# Mutating a minibinder against an HTH marR-type domain-containing protein

The target is an HTH marR-type domain-containing protein from Actinomycetes.

Target sequence: MTSVNALSTSWSDDEVGVMHGLRDWAMASDELNRHLSTWMGLPVSDAEALGQIVWAAQSGSPVSPALLARQMGMTSGAVSVLIDRLERAGYVTRHREGDDRRRVVVRPTATALEGTERFLGFAGAEVAAAVRETPDAELRVIRAFLERMTQAASAANTRLRDAPASTRIDA

Starting binder sequence: MTEFEKYAEMARNAKTLEELFEVFRSYDEWVNDAAYDYDDDDDFEGILAVAKTFFSAAIAKGYADDDGEDFLRIFFRQ

Folding the sequences together gives this model.
Amino acid sequence: MTSVNALSTSWSDDEVGVMHGLRDWAMASDELNRHLSTWMGLPVSDAEALGQIVWAAQSGSPVSPALLARQMGMTSGAVSVLIDRLERAGYVTRHREGDDRRRVVVRPTATALEGTERFLGFAGAEVAAAVRETPDAELRVIRAFLERMTQAASAANTRLRDAPASTRIDA
Amino acid sequence: MTEFEKYAEMARNAKTLEELFEVFRSYDEWVNDAAYDYDDDDDFEGILAVAKTFFSAAIAKGYADDDGEDFLRIFFRQ
């Protein structure tokens, strides 16, 4: 970890509150994913990946194996097994796309879309209401902030993956 | 494709967890050095075949549960 002296030595109440909020949301989100895992009958990693695949498809930009590996923090071997398991479970299909039709993209099946939609309808009402009740101007600011924080965390993760083994704390 | 087949055979023949880890480490280094493209259909299938062999070997030898979540976390998350 780089020196803390590159940051302010005092944080405002709002700055501290935002950092706590991000951590609290991460914890709540992890629990929701464990429930999705049970709901879909999938291992936790598979449920997390399925969520990413569904979200990407609904946003009009289906994931590729390389993108999914980056999003999940997985090696190529891990993501290939994950995609294969989801396909065998009937939740995703691999498609050949691109100029030469050799590019793999991963799309959810109707079964996966129905299952995740029912989960969100059952478990997501409060989160959906919170988003819906937020004014558009505030949503734009929040979205930009979340993007900046995600990019910052990603940069730190890159440095940590490159860090010498001698700097890691054994469990 | 000969290198993929070679690593898959080495994984099937591993007699201890330590041997399986060493085969995995050698494979991972080779894949990274070769700059394989996960999004290419042929490269994806090759990577999958070897990964399935490691996974199957671990389950069969009792190193991982049926769903392999612990093994997936140990071997394939870096």
């Amino acid at each position: 970890m780089t020196s803390v002296n590159a940051l302010s030595t005092s944080w405002s109440d709002d700055e501290v509150g935002v950092m706590h909020g991000l951590r609290d949301w991460a914890m709540a989100s992890d629990e929701l994913n464990r429930h999705l895992s049970t709901w879909m009958g999938l291992p936790v990693s598979d449920a997390e990946a399925l969520g990413q695949i569904v979200w990407a498809a609904q946003s009009g930009s289906p994931v590729s194996p390389a993108l999914l590996a980056r999003q999940m923090g997985m090696t190529s071997g891990a993501v290939s097994v994950l995609i294969d398991r989801l396909e065998r479970a009937g939740y995703v299909t691999r498609h050949r796309e691109g100029d030469d039709r050799r590019r793999v993209v991963v799309r959810p099946t109707a079964t996966a879309l129905e299952g995740t939609e029912r989960f969100l309808g059952f478990a997501g009402a409060e989160v959906a209401a919170a988003v819906r009740e937020t004014p558009d101007a505030e949503l734009r600011v929040i979205r930009a902030f979340l993007e900046r924080m995600t990019q910052a965390a990603s940069a730190a993760n890159t440095r940590l993956r490159d860090a010498p083994a001698s700097t890691r704390i054994d469990a | 494709m000969t290198e993929f087949e070679k690593y898959a055979e080495m994984a099937r023949n591993a007699k201890t967890l330590e041997e399986l880890f060493e085969v995995f480490r050698s494979y991972d280094e080779w894949v990274n050095d070769a700059a394989y493209d996960y999004d290419d259909d042929d490269d994806f299938e090759g990577i999958l075949a070897v990964a399935k062999t490691f996974f199957s070997a671990a389950i069969a030898k009792g190193y991982a549960d049926d769903d392999g979540e612990d093994f997936l976390r140990i071997f394939f998350r870096q």

All structures and binding outcomes here are computed predictions, not measurements.

## 1. L48→F and E69→D

Together, L48→F and E69→D are predicted to diminish binding. In the starting design, L48 lies against target S80, V81 and D84, while E69 hydrogen-bonds to target S45. The mutant cannot be placed reliably. A ring may crowd the target helix, or aspartate may fall short, but neither mutation is tested alone.

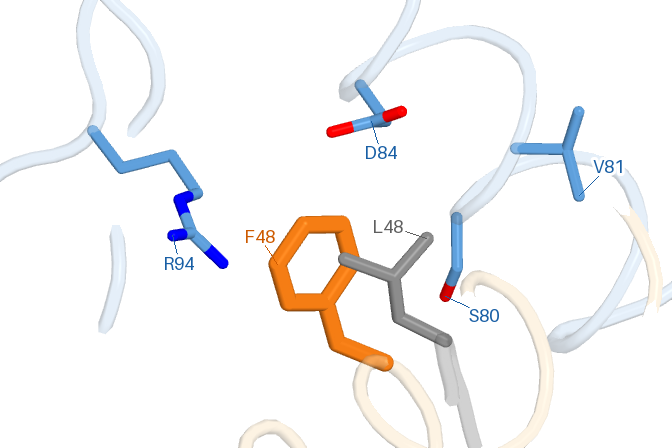
L48→F, with the old side chain gray, the new one orange, and target S80, V81, D84 and R94 blue. Throughout, dashed lines are the polar contacts of just the one model drawn; some don't hold up in repeat predictions, and the text doesn't count them.

## 2. F44→Y

F44→Y is predicted to be neutral. Binder F44 sits among target P65, S80, I83 and R94. Tyrosine adds a hydrogen bond to the S80 backbone but loses I83, perhaps an even trade.

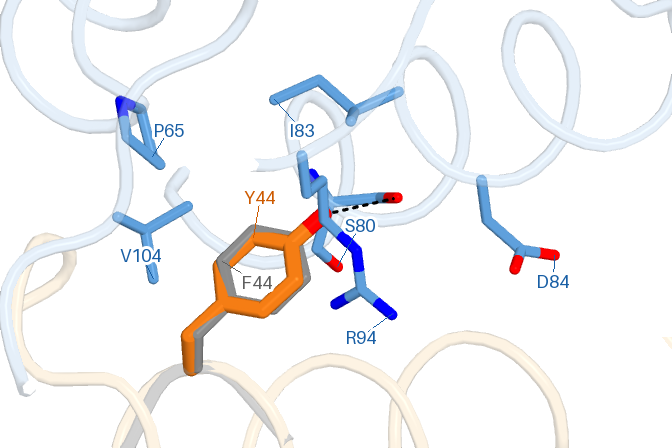
F44→Y among target P65, S80, I83 and R94.

## 3. D41→E and F44→Y

Combining D41→E with F44→Y is expected to leave affinity about unchanged. Glutamate keeps the salt bridge to target R96 and the backbone hydrogen bond with R102, but leaves V104. Tyrosine again loses target I83. The starting design remains the current lead.

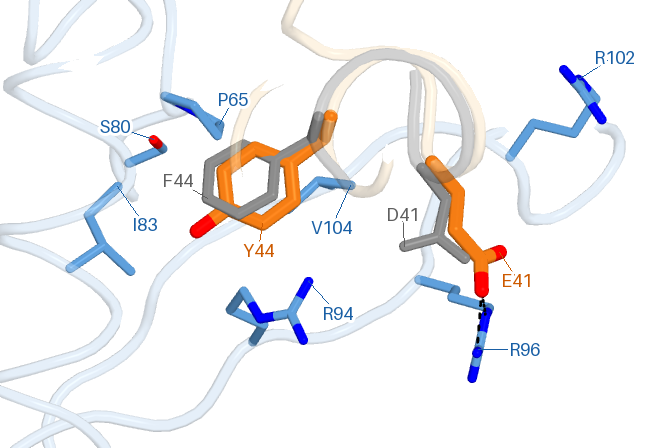
D41→E and F44→Y with target P65, I83, R96, R102 and V104.

## 4. F24→Y and L72→D

The mutant carrying F24→Y and L72→D is predicted to bind far better and becomes the current lead. Binder position 24 makes no lasting target contact with either side chain. In helix 4, L72 only rests on target A78, whereas D72 keeps that contact and hydrogen-bonds to both the backbone and side chain of target T75.

Binder F76 gives up its own hydrogen bonds to T75, and binder F55 gains target V81. A carboxylate is a good acceptor for an exposed amide and hydroxyl, so D72 is a plausible source of the gain, though its effect cannot be separated from that of Y24.

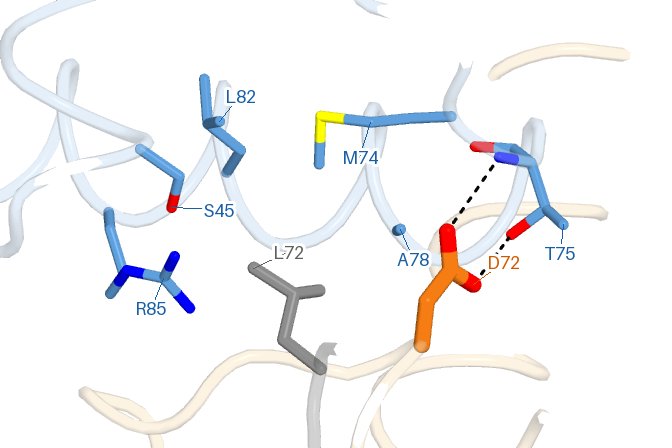
L72→D beside target M74, T75 and A78.

## 5. D41→E

On its own, D41→E is predicted to be deleterious. The salt bridge to target R96 and backbone bond with R102 survive, but side-chain packing moves from those arginines to V104. Binder F44 loses V104, and binder F55 loses target V81. This mutation was tolerated in mutant 3, so the cost of the extra methylene seems to depend on the surrounding sequence.

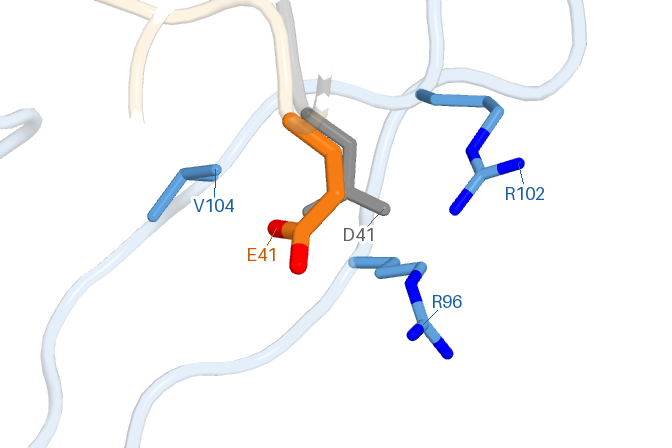
D41→E with target R96, R102 and V104.

## 6. D39→G

D39→G is expected to reduce affinity sharply. From the loop before helix 3, binder D39 hydrogen-bonds to target S64 and the A66 backbone, while its own backbone pairs with target V104. Glycine only grazes the target, and the binder shifts, loosening the hold of its D41 and D42 on target R102. Removing the carboxylate and adding flexibility probably unseats the whole loop.

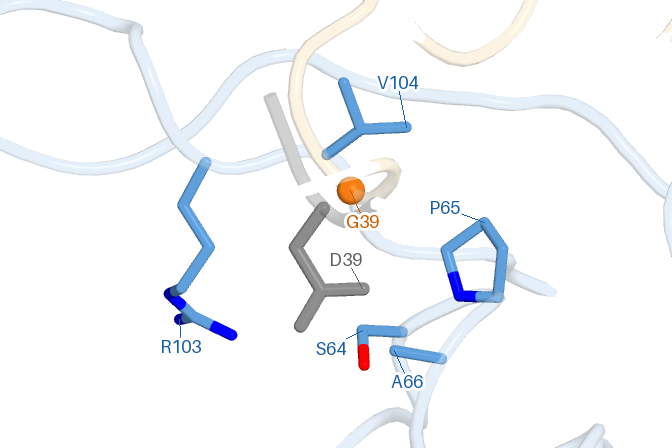
D39→G near target S64, A66, R103 and V104.

## 7. D42→E and A51→R

With D42→E and A51→R, the design is predicted to bind far worse. In the current lead, D42 forms a salt bridge with target R102, and A51 fits against target G77. No dependable arrangement emerges for the mutant. Alanine facing glycine lets helices approach closely, so arginine may not fit, although E42 could also contribute.

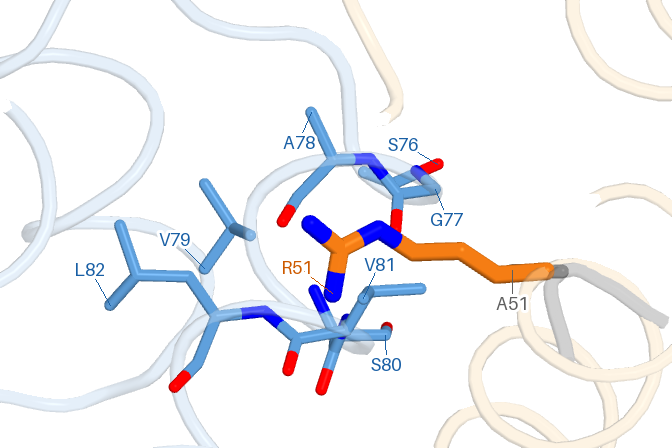
A51→R, with the mutant laid onto the earlier design's pose, beside target S76, G77, A78 and V81.

## 8. Y38→F

Y38→F is predicted to boost binding, and this mutant takes over as the current lead. Binder Y38 contacts target P65, A66, S76 and V79 and hydrogen-bonds to S76 and S80. Phenylalanine forfeits those bonds but packs against all the same residues. Much of this patch is nonpolar, so the hydroxyl's bonds may not repay the cost of taking it out of water.

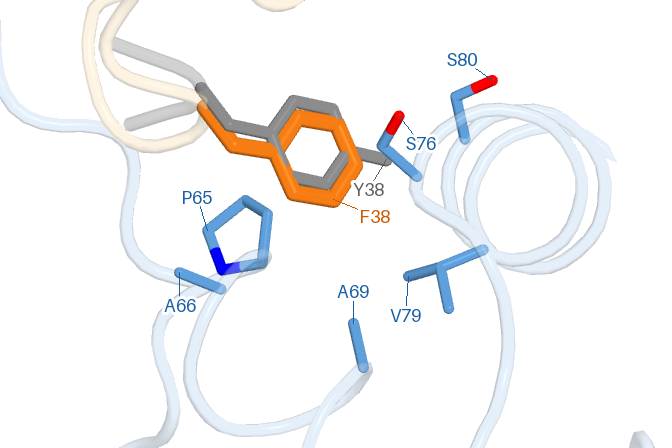
Y38→F among target P65, A66, S76, V79 and S80.

## 9. F44→Y

In this background, F44→Y is predicted to be strongly deleterious. As in mutant 2, tyrosine exchanges target I83 for a bond to the S80 backbone. Now, however, binder D72 also loses target A78 and its bond to the T75 backbone. Accommodating the hydroxyl may disturb an anchor that the earlier, neutral mutants never had.

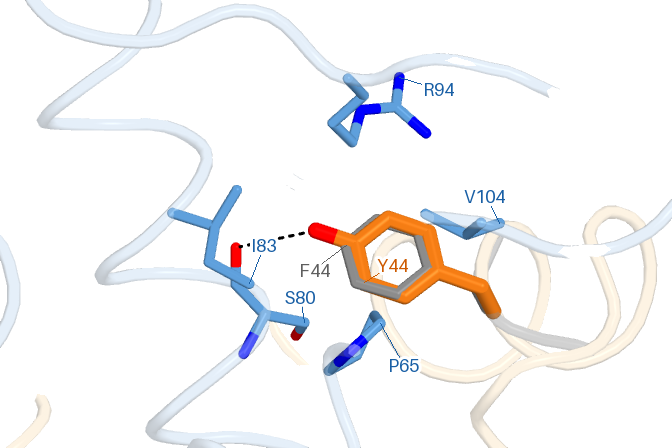
F44→Y with target P65, S80, I83, R94 and V104.

## 10. D40→L

D40→L is predicted to diminish binding greatly. The salt bridge from binder D40 to target R102 disappears, and the binder moves so that L40 lies on target P65, A66 and S76, which binder F38 vacates. A new hydrophobic residue in this loop apparently competes for the ring's site.

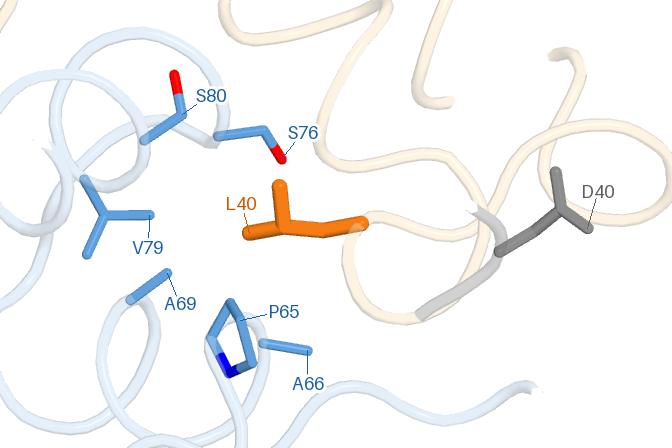
D40→L, with the old binder laid onto the new pose, near target P65, A66 and S76.

## 11. D43→I

D43→I is expected to enhance affinity and is carried into the current lead. Neither side chain makes steady contact with the target. Farther away, binder D67 gains a backbone hydrogen bond to target R85 and a salt bridge to R88. Removing a charge from a run of aspartates might steady the start of helix 3, but the local contacts offer no explanation.

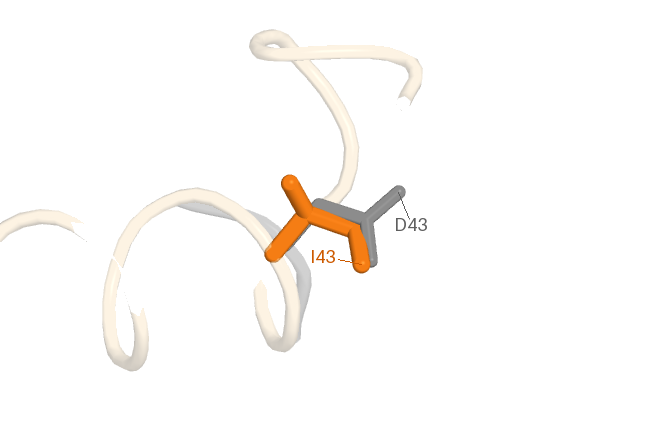
D43→I, with no target residue close enough to draw.

## 12. F44→T and I47→V

The pair F44→T and I47→V is expected to reduce affinity severely. Binder F44 normally spans target P65, S80, I83 and R94, with I47 nearby on target S76. The mutant has no trustworthy docked position. Shrinking both side chains probably strips too much packing from helix 3, though their separate shares are unknown.

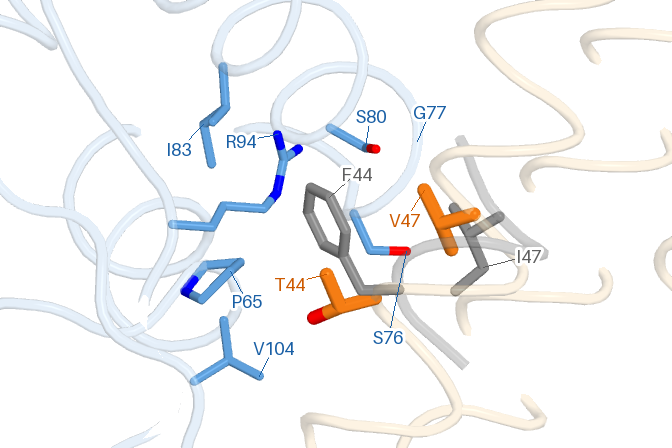
F44→T and I47→V with target P65, S76, S80, I83 and R94.

## 13. F44→L

The F44→L mutant is predicted to bind much worse. Leucine keeps target P65 and S80 and picks up V104, but no longer reaches I83 or R94. Binder D67 also loses its links to target R85 and R88. Hydrophobicity alone seems insufficient without the ring's reach and flat shape.

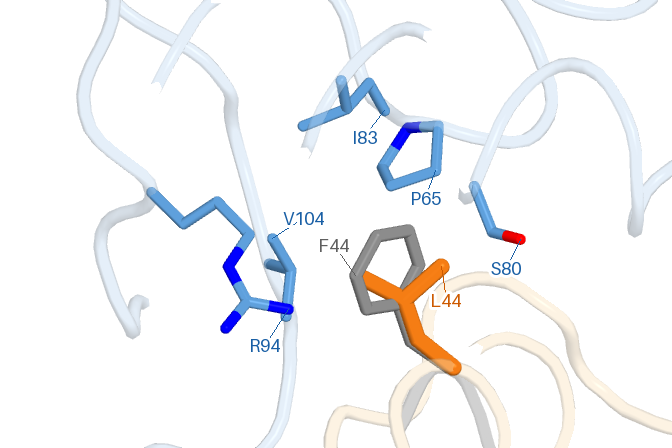
F44→L among target P65, S80, I83, R94 and V104.

## 14. E69→V

E69→V is predicted to be deleterious. Binder E69 only brushes target R85, and valine actually adds packing against target P43. Meanwhile, binder D67 loses its salt bridge to target R88, and binder F55 leaves target V81. These indirect losses may outweigh the new contact.

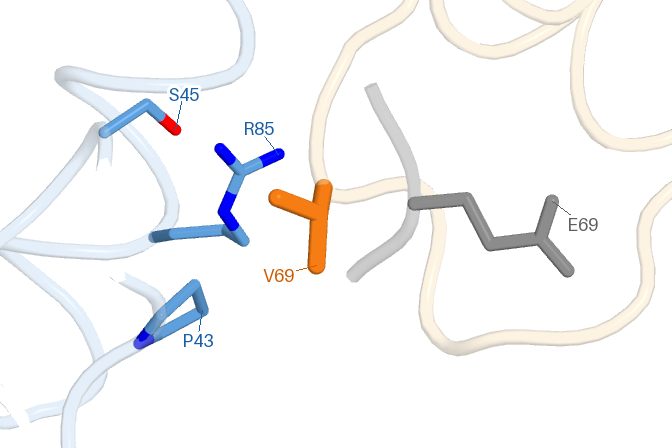
E69→V near target P43, S45 and R85.

## 15. D41→Y and G68→Q

D41→Y with G68→Q is predicted to be neutral, so the current lead stands. Tyrosine gives up the salt bridge to target R96 but lies against R96, R102 and V104, preserving the backbone bond with R102. Binder Q68, like the glycine before it, only skims the target. Added packing, including binder F71 on target V81, may offset the lost charge pair.

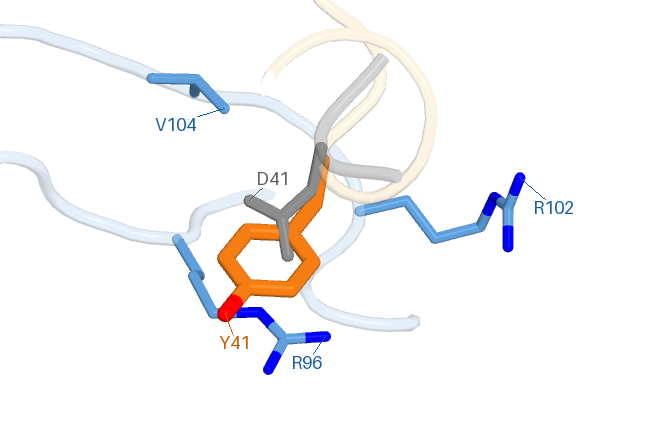
D41→Y beside target R96, R102 and V104.

## The final design and what this target wants

The best design is mutant 11, which carries F24→Y, Y38→F, D43→I and L72→D and is predicted to bind far better than the start.

Final sequence: MTEFEKYAEMARNAKTLEELFEVYRSYDEWVNDAAYDFDDDDIFEGILAVAKTFFSAAIAKGYADDDGEDFDRIFFRQ

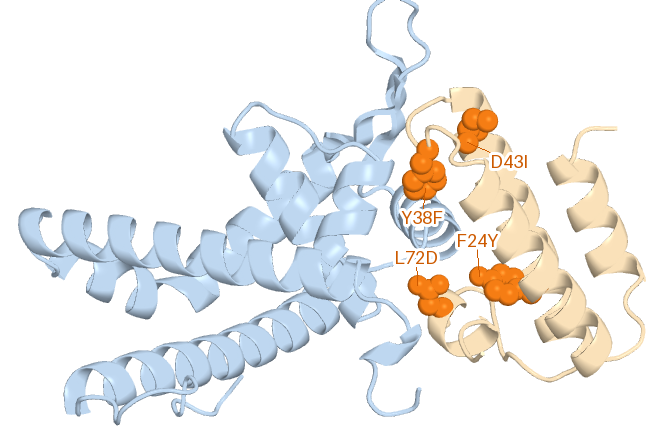
The final complex, with the target pale blue, the binder pale orange and the side chains that differ from the start as orange spheres.

The predictions favor a nonpolar center, with phenylalanine at binder positions 38 and 44 around target P65 and S80. Tyrosine is poorer at 38 and at best neutral at 44, where leucine fares badly. Binder I47, L48, A51 and F55 line the target helix from S76 to D84. Resizing 47, 48 or 51 is disfavored, though each was changed only alongside another mutation.

Around this center, the predictions favor aspartates. Binder D39 holds target S64, A66 and R103, binder D40 to D42 engage target R96 and R102, and binder D72 bonds to target T75. Avoid glycine at 39 and leucine at 40, which both shift the modelled binder. Position 41 is more forgiving, although no substitution tried there improves on aspartate.

Residues with little direct contact also matter: the predictions prefer isoleucine to aspartate at binder position 43, and glutamate to valine at 69.